Researcher: The target is an exonuclease domain-containing protein from the Bacillus cereus group, possibly a single domain of it: MDRDQFVLLDTETIGLTLTDQIIEISVIDLNGNILLNSLVKPTINIPAEAASIHGITNAMVHDAPSWKAIYKELREVTVGKTLLIYNDEYDIGMIENTCIANKIEFKNLRILNPNVL

The starting design is an 85-residue minibinder: MKELVENQYEIVKTLISAMEKNPGDKRLVRRLMRLAEDIVYDLEEEFEEYKAKNAGTSGSDDEEEDEEMAKLIAAMMKLIEKYKQ

Structure prediction before any mutation:
């Protein structure tokens, strides 16, 4: 595995449905350095039940960056790289949904699930 | 199977390194630990299924390779347990 070509991606979402949005995202290089780690302000309220599970409340995301700002940064830190995502179908779907909710065009990302290498 | 175990070992080491570099970010540490645990526990289950499918076909090369994989999985478990303490 060429360490320079890959970054790891992980997200947290409001809930588990296909219409939920990303509220936290991290991108880590294969040397353990954090390239992106941020809360994300969603376009809807976080239900109390969801917050009880993942610990992210509406107060926590009130002043967090918008997905527009975060998606721009995500694109910048992943230029020329393949994103390693263990839960790839779910996380890609959430990126798409969060783009739709924020009226942002989803652009192709190079993805690889390490379990199928 | 061996390539999968070796790749997951590199990823688990990366996750531990990120946690060690950011010990005060408790949300990050919790998420990365959960991912590392999921990787290792899923891999252990897959390895046991692999061994069951290959039972009774063992040569000395197969047993040596299985032992190497078992050692890497055990090493990942030790890394996780060490960091949780």
């Amino acid at each position: 595995m060429d360490r320079d070509q890959f970054v790891l991606l992980d997200t947290e979402t409001i809930g588990l449905t296909l219409t939920d949005q990303i509220i936290e995202i991290s991108v880590i290089d294969l040397n353990g350095n954090i390239l992106l780690n941020s809360l994300v302000k969603p376009t809807i309220n976080i239900p109390a039940e969801a917050a009880s599970i993942h610990g992210i409340t509406n107060a926590m995301v009130h002043d967090a960056p918008s997905w527009k700002a975060i998606y721009k940064e995500l694109r910048e830190v992943t230029v020329g790289k393949t994103l390693l995502i263990y839960n790839d179908e779910y996380d890609i779907g959430m990126i798409e949904n969060t783009c739709i909710a924020n009226k942002i065009e989803f652009k192709n990302l190079r993805i690889l699930n390490p379990n199928v290498l | 199977m061996k390539e999968l175990v070796e790749n997951q070992y590199e990823i688990v080491k990366t996750l531990i390194s990120a946690m060690e570099k950011n010990p005060g970010d408790k949300r990050l540490v919790r998420r990365l630990m959960r991912l590392a645990e999921d990787i290792v526990y899923d891999l252990e289950e897959e390895f046991e299924e692999y061994k069951a499918k290959n039972a009774g076909t063992s040569g000395s090369d197969d047993e040596e390779e299985d032992e190497e994989m078992a050692k890497l999985i055990a090493a990942m478990m030790k890394l996780i347990e060490k960091y949780k303490q």

How does it sit?

Modeller: The structures are computed, not measured, as is every gain, loss or unchanged result. On binder helix 1, I11, L15 and A18 cover a largely nonpolar surface including target L8, I28 and Y86, while E10 pairs with target R3. On helix 2, R27, R31 and R34 face the acidic target residues D10, E12 and E24, and L35 and I39 lean against target Y86.

Researcher: What happens with K21F, R27Q, L28Y and L35Y in the binder?

Modeller: This variant ranks lower than the start, which remains the running best. Both tyrosines reach more target surface and hydrogen-bond to its backbone, but the pose shifts. Q27 loses the salt bridge to target E24, and F21 cannot keep the hydrogen bonds to target N31 and N33. The added contact apparently does not compensate.

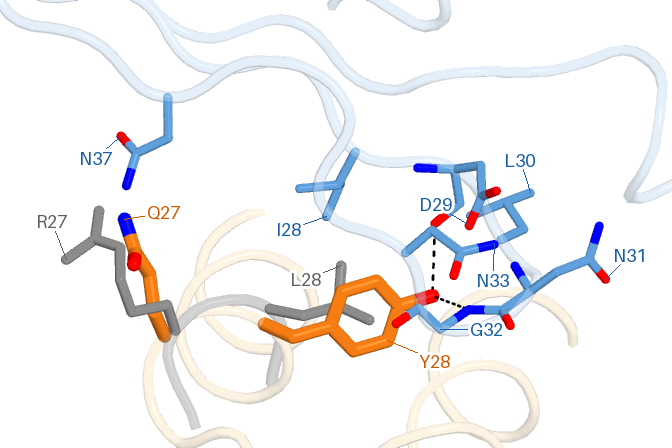
L28Y and R27Q near target I28, G32 and N37, with the old binder laid onto the new pose, old side chains gray, new ones orange and target residues blue. These views use one predicted model apiece and draw its polar contacts as dashes; only those that persist from model to model count as bonds in the text.

Researcher: And L4I, I11F, L32N and L35K?

Modeller: Predicted affinity falls. F11 extends to target L84 and P114, and K35 gains a salt bridge to target D10, but N32 gives up the leucine's contact with target I28. Making two helix 2 leucines polar may cost more than those gains return.

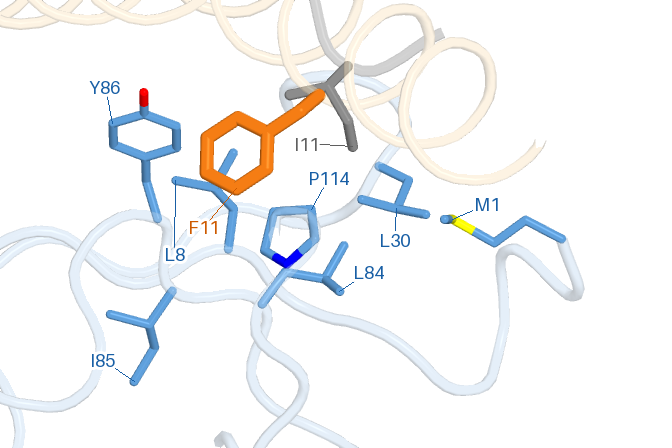
I11F among target L8, L84, Y86 and P114.

Researcher: What about L4F, I11Y, T14E and A18S, all on helix 1?

Modeller: The variant ranks far lower and cannot be placed reliably on the target. The old I11, T14 and A18 lie against target L8, L30 and I28 respectively. More polar groups may suit that surface poorly, but there are no trustworthy new contacts to confirm it.

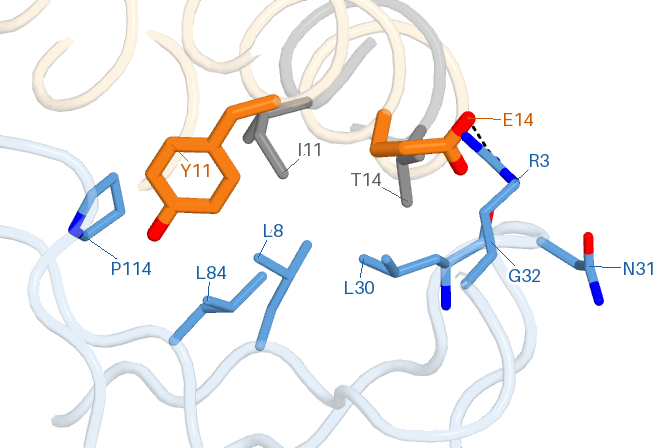
T14E and I11Y with target L8, L30 and L84.

Researcher: How do S17P, K21R, R30M and I39V fare?

Modeller: Predicted binding is about unchanged, so they are not kept. R21 preserves the hydrogen bonds to target N31 and N33, and the smaller V39 still reaches target Y86. M30 drops a hydrogen bond to the target H54 backbone, while P17 only grazes target G32.

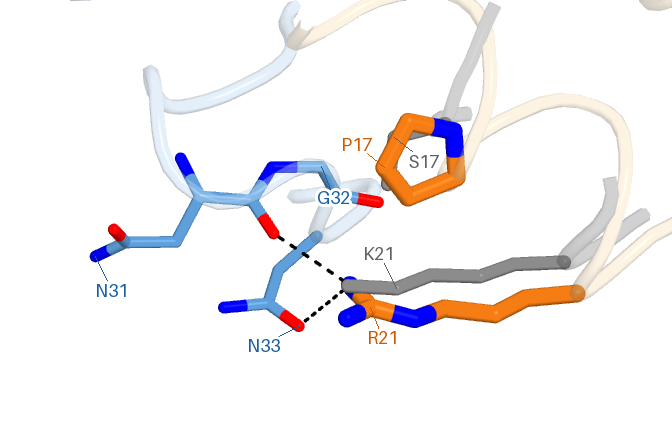
K21R and S17P beside target N31, G32 and N33.

Researcher: What do R30H and D42N do on helix 2?

Modeller: They are predicted to strengthen binding, and this becomes the running best. The contacts do not explain why. H30 loses the bond to target H54, N42 merely brushes target N115, and binder K13 now sits near the like-charged target R3.

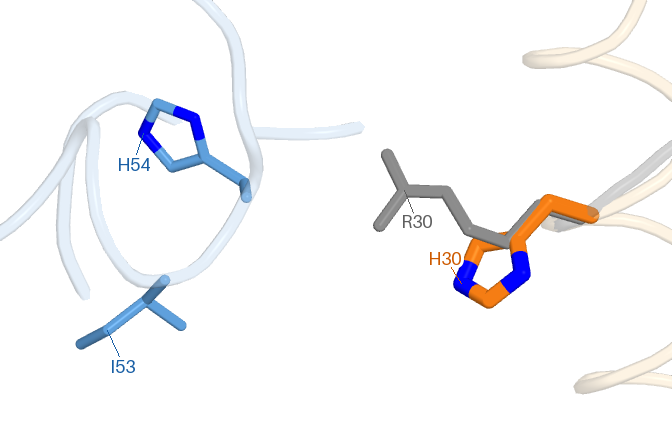
R30H near target I53 and H54.

Researcher: On that background, what about E10F, A18P, L28I and L32E?

Modeller: Predicted affinity falls steeply. F10 forfeits the salt bridge to target R3, and E32 exchanges nonpolar contact with target I28 for a hydrogen bond to target S26. P18 still meets target I28, but proline can strain a helix. That strain, or a charge beside a hydrophobic patch, could contribute.

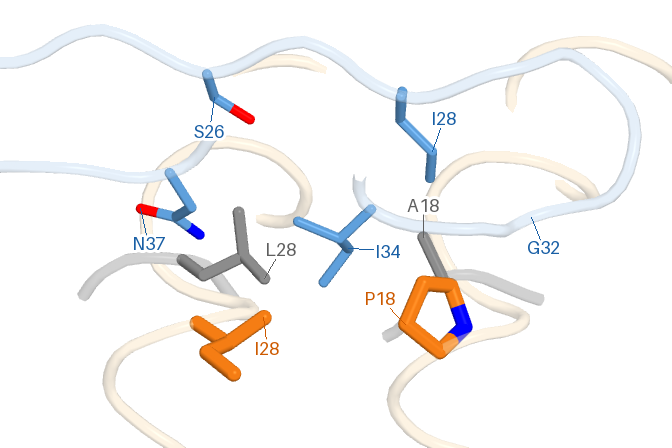
A18P and L28I with target I28, I34 and N37.

Researcher: And E10F with S17Q, K21N and R31I?

Modeller: That ranks lower. Binder R31 forms salt bridges with target D10 and E24 and a hydrogen bond with target S26. Isoleucine occupies the same site without answering its charges, a plausible penalty. However, N21 also loses its hydrogen bonds and position 10 its salt bridge.

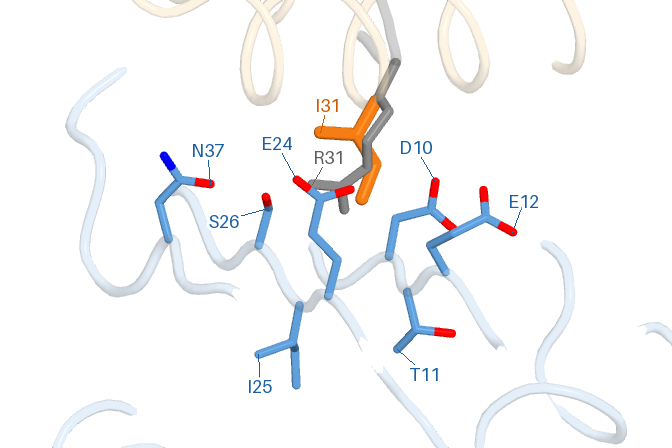
R31I among target D10, T11, E24 and S26.

Researcher: What comes of N7P, I11F, L15F and R27K?

Modeller: They are predicted to weaken binding greatly, and no dependable pose emerges. I11 and L15 normally share target L8, so two rings might crowd that spot, while P7 might disturb helix 1. Both ideas are conjecture.

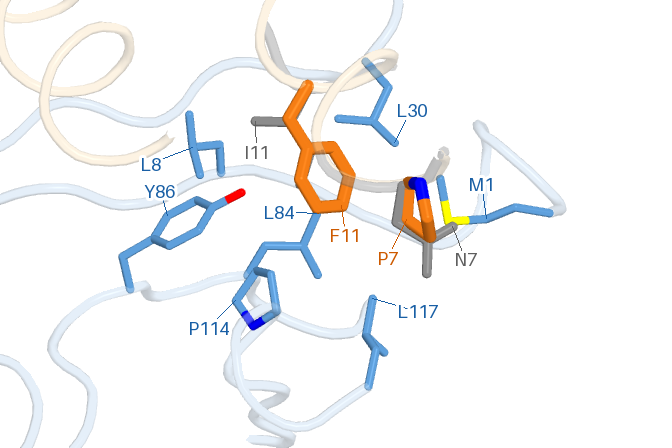
I11F and N7P with target M1, L8, Y86 and L117.

Researcher: How about T14K, K21E, N22Q and L35F?

Modeller: This variant ranks far lower. The pose shifts, and K14 leaves target L30, bringing its positive charge near target R3. E21 loses its hold on the target N31 loop, and binder Q8 separates from target Y86 and N115. F35 touches more of the target, seemingly without making up for this.

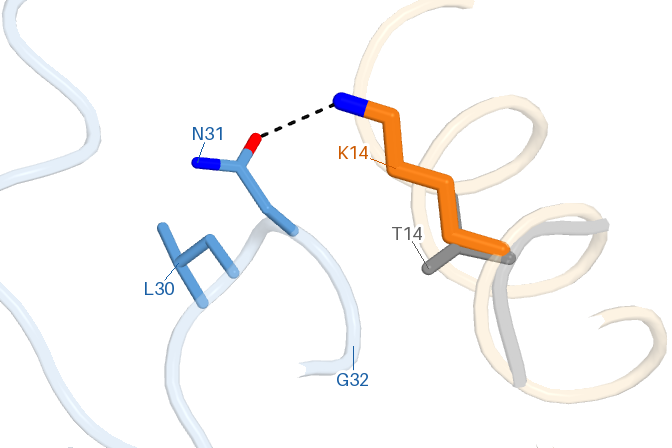
T14K near target L30, N31 and G32, with the old binder laid onto the new pose.

Researcher: And L4K, N7S, E10K and A18S?

Modeller: Predicted affinity falls. K4 and S18 gain hydrogen bonds to the backbone of target N115 and G32 respectively. But the short S7 hardly reaches target M1 and L117, K10 cannot pair with target R3, and binder Q8 loses target Y86. Those losses may dominate.

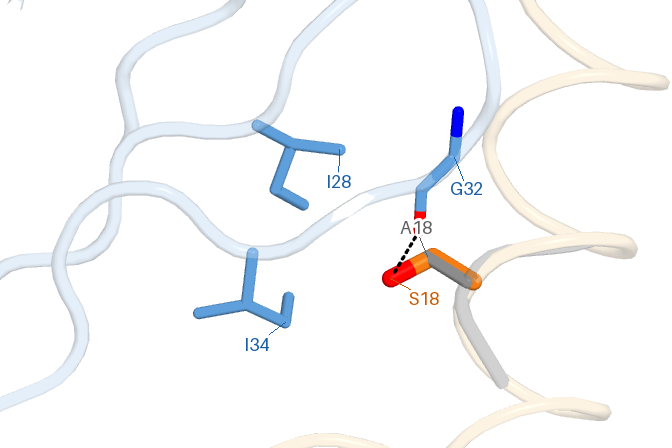
A18S beside target I28, G32 and I34.

Researcher: What does pairing K21N with L28W give?

Modeller: A lower rank. Early in helix 2, tryptophan spreads from target I34 onto target S26, I28 and N37, perhaps displacing its neighbours: binder D25 loses target N37, and binder L32 loses target I28. N21 bonds to target G32 in place of the lysine's partners.

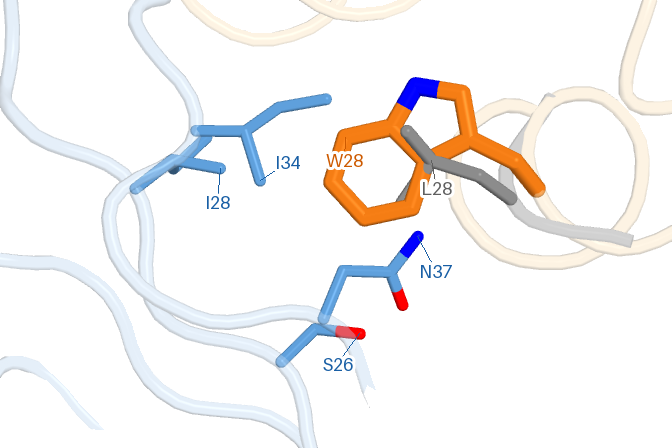
L28W against target S26, I28, I34 and N37.

Researcher: And T14L with K21Y?

Modeller: The pair is predicted to weaken binding. L14 still touches target L30 but cannot hydrogen-bond to it, Y21 finds no lasting partner, and binder A18 comes off target I28. Either bulk at 14 or the lost lysine bonds could be responsible.

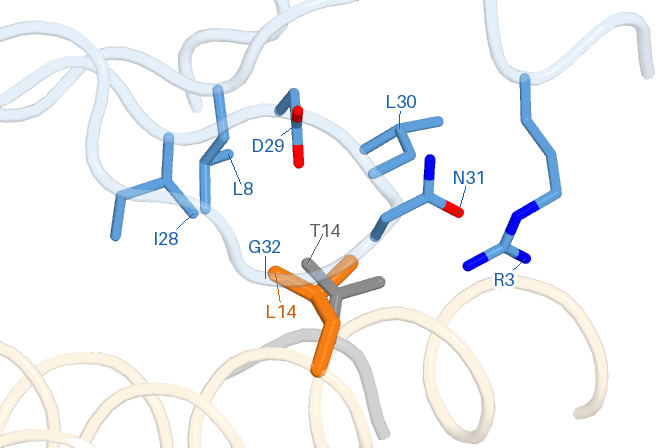
T14L near target I28, L30 and N31.

Researcher: What about I11Q and I39T?

Modeller: Predicted affinity falls sharply. I11 nestles among target M1, L8, Y86 and P114, whereas Q11 keeps only the tyrosine. T39 still meets that ring, but binder Q8 loses it. Both swaps put polar groups on a largely hydrophobic surface, where shedding water is probably costly.

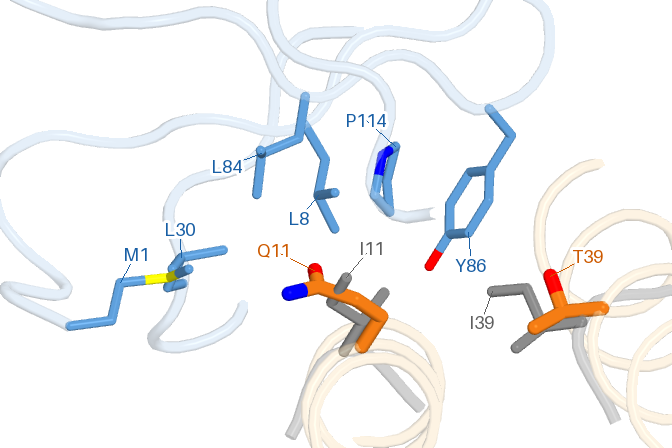
I11Q and I39T with target M1, L8, Y86 and P114.

Researcher: How do N7D, T14A, K21Q and I39V compare?

Modeller: They rank about level with the running best, which stays. D7 retains target M1, V39 retains target Y86, and Q21 still bonds to the target N31 backbone. A14 rests against target L30 without threonine's hydrogen bond, suggesting that bond is dispensable.

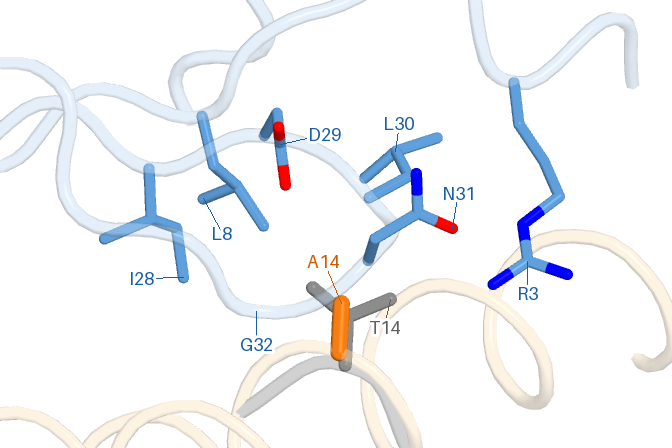
T14A near target D29, L30 and N31.

Researcher: And T14A with E10P?

Modeller: Predicted affinity holds steady, and neither swap is carried forward. A14 again meets target L30, while P10 abandons the salt bridge to target R3. So that bridge also looks optional, which weakens it as an explanation for the earlier losses.

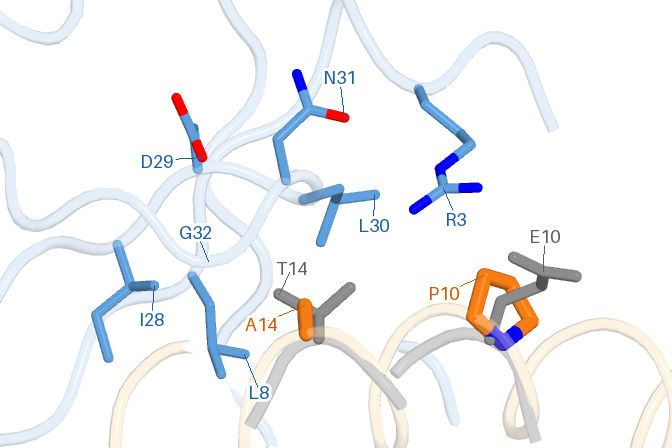
T14A and E10P with target R3 and L30.

Researcher: What happens with N7Y, E10Q, R27G and R31E?

Modeller: The variant ranks far lower, with a pose too uncertain to read. Both original arginines pair with target E24, and R31 also with target D10. Removing one positive charge and reversing the other plausibly turns attraction into repulsion.

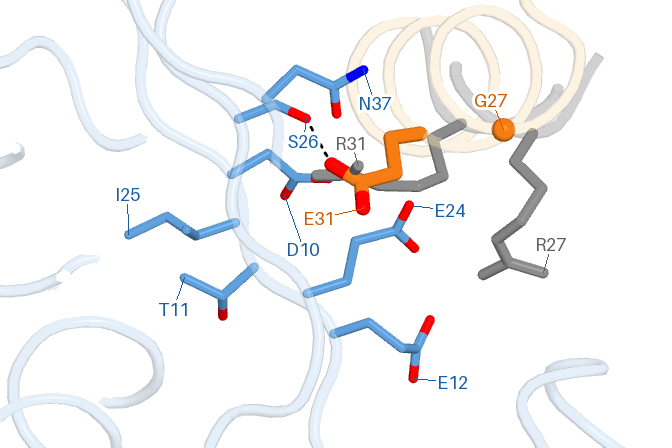
R31E and R27G with target D10, E12 and E24.

Researcher: And E10Q, T14A, I39A and D66N?

Modeller: Predicted affinity rises, making this the running best. Q10 trades target R3 for contact with target M1, including a backbone hydrogen bond. A14 and A39 keep target L30 and Y86 respectively, and N66 on helix 3 has no regular partner. Binder I11 gains target L84, binder S17 bonds to target N31, and binder L35 reaches target D10. Smaller side chains may let the helices settle, though no swap is isolated.

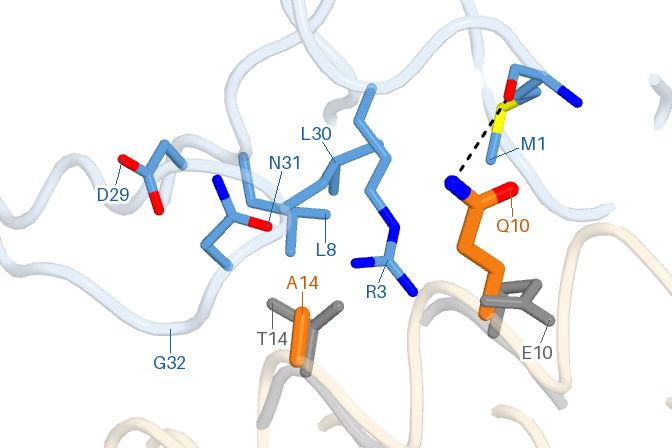
T14A and E10Q with target M1, R3 and L30.

Researcher: From there, what about A14P, D25E, L28Y and L35I?

Modeller: They are predicted to weaken binding substantially. In the binder's loop, E25 loses the hydrogen bond to target N37, while Y28 moves from target I34 to target E24 and N37. P14 and I35 keep their partners, but binder Q10 loses target M1, possibly because proline distorts helix 1.

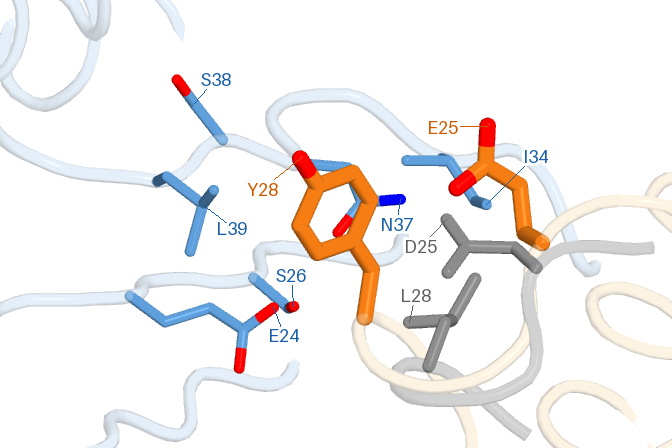
L28Y and D25E near target E24, I34 and N37.

Researcher: How do E20R, L32F, E45R and E46A fare?

Modeller: This variant ranks higher and becomes the running best. Binder L32 no longer makes consistent contact in the preceding design, whereas the larger F32 reaches target S26 and I28, plausibly filling a gap. The other swaps make no stable contact, but they reduce the binder's negative charge, which might help near the target's acidic patch. Binder I11 does lose target L8.

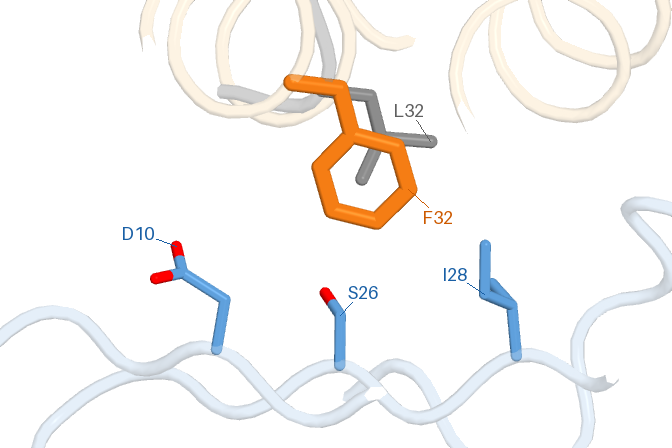
L32F beside target D10, S26 and I28.

Researcher: Which design is best overall?

Modeller: That one, carrying E10Q, T14A, E20R, R30H, L32F, I39A, D42N, E45R, E46A and D66N. It ranks far higher than the start, and its interface is predicted with confidence.

Its sequence is: MKELVENQYQIVKALISAMRKNPGDKRLVHRFMRLAEDAVYNLERAFEEYKAKNAGTSGSDDEEENEEMAKLIAAMMKLIEKYKQ

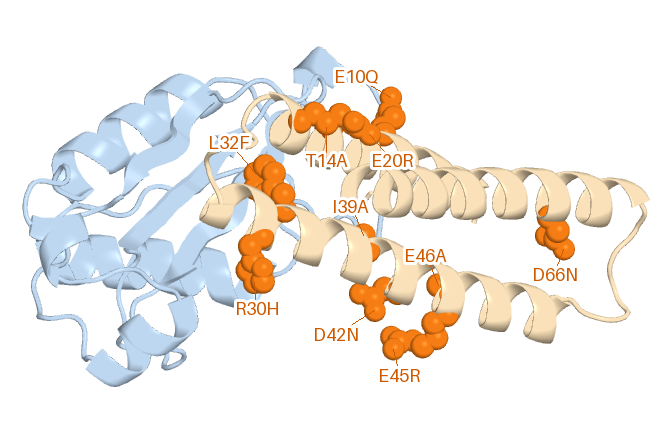
The whole final complex, with the target pale blue, the binder pale orange and side chains that differ from the start as orange spheres.

Researcher: What does this target want from a binder?

Modeller: The swaps come in groups, so single-position preferences are inferences. The predictions favor a hydrophobic centre: isoleucine at 11 against target Y86 and P114, leucines at 15 and 35, alanine at 18, and a nonpolar residue such as phenylalanine at 32 against target I28. Alanine suffices at 14 and 39. Around that centre, they favor arginines at 27 and 31 for the target's acidic patch, glutamine at 8 for target Y86 and N115, and a long hydrogen-bond donor at 21 for the target N31 backbone.

They disfavor variants with polar residues at 11 or 32, large aromatics at 28, or either of those arginines replaced. Proline appears in steep predicted losses at 7, 14 and 18, though it seems tolerated at 10 and 17. Extra contact from a bulky side chain is not favored when the surrounding contacts give way.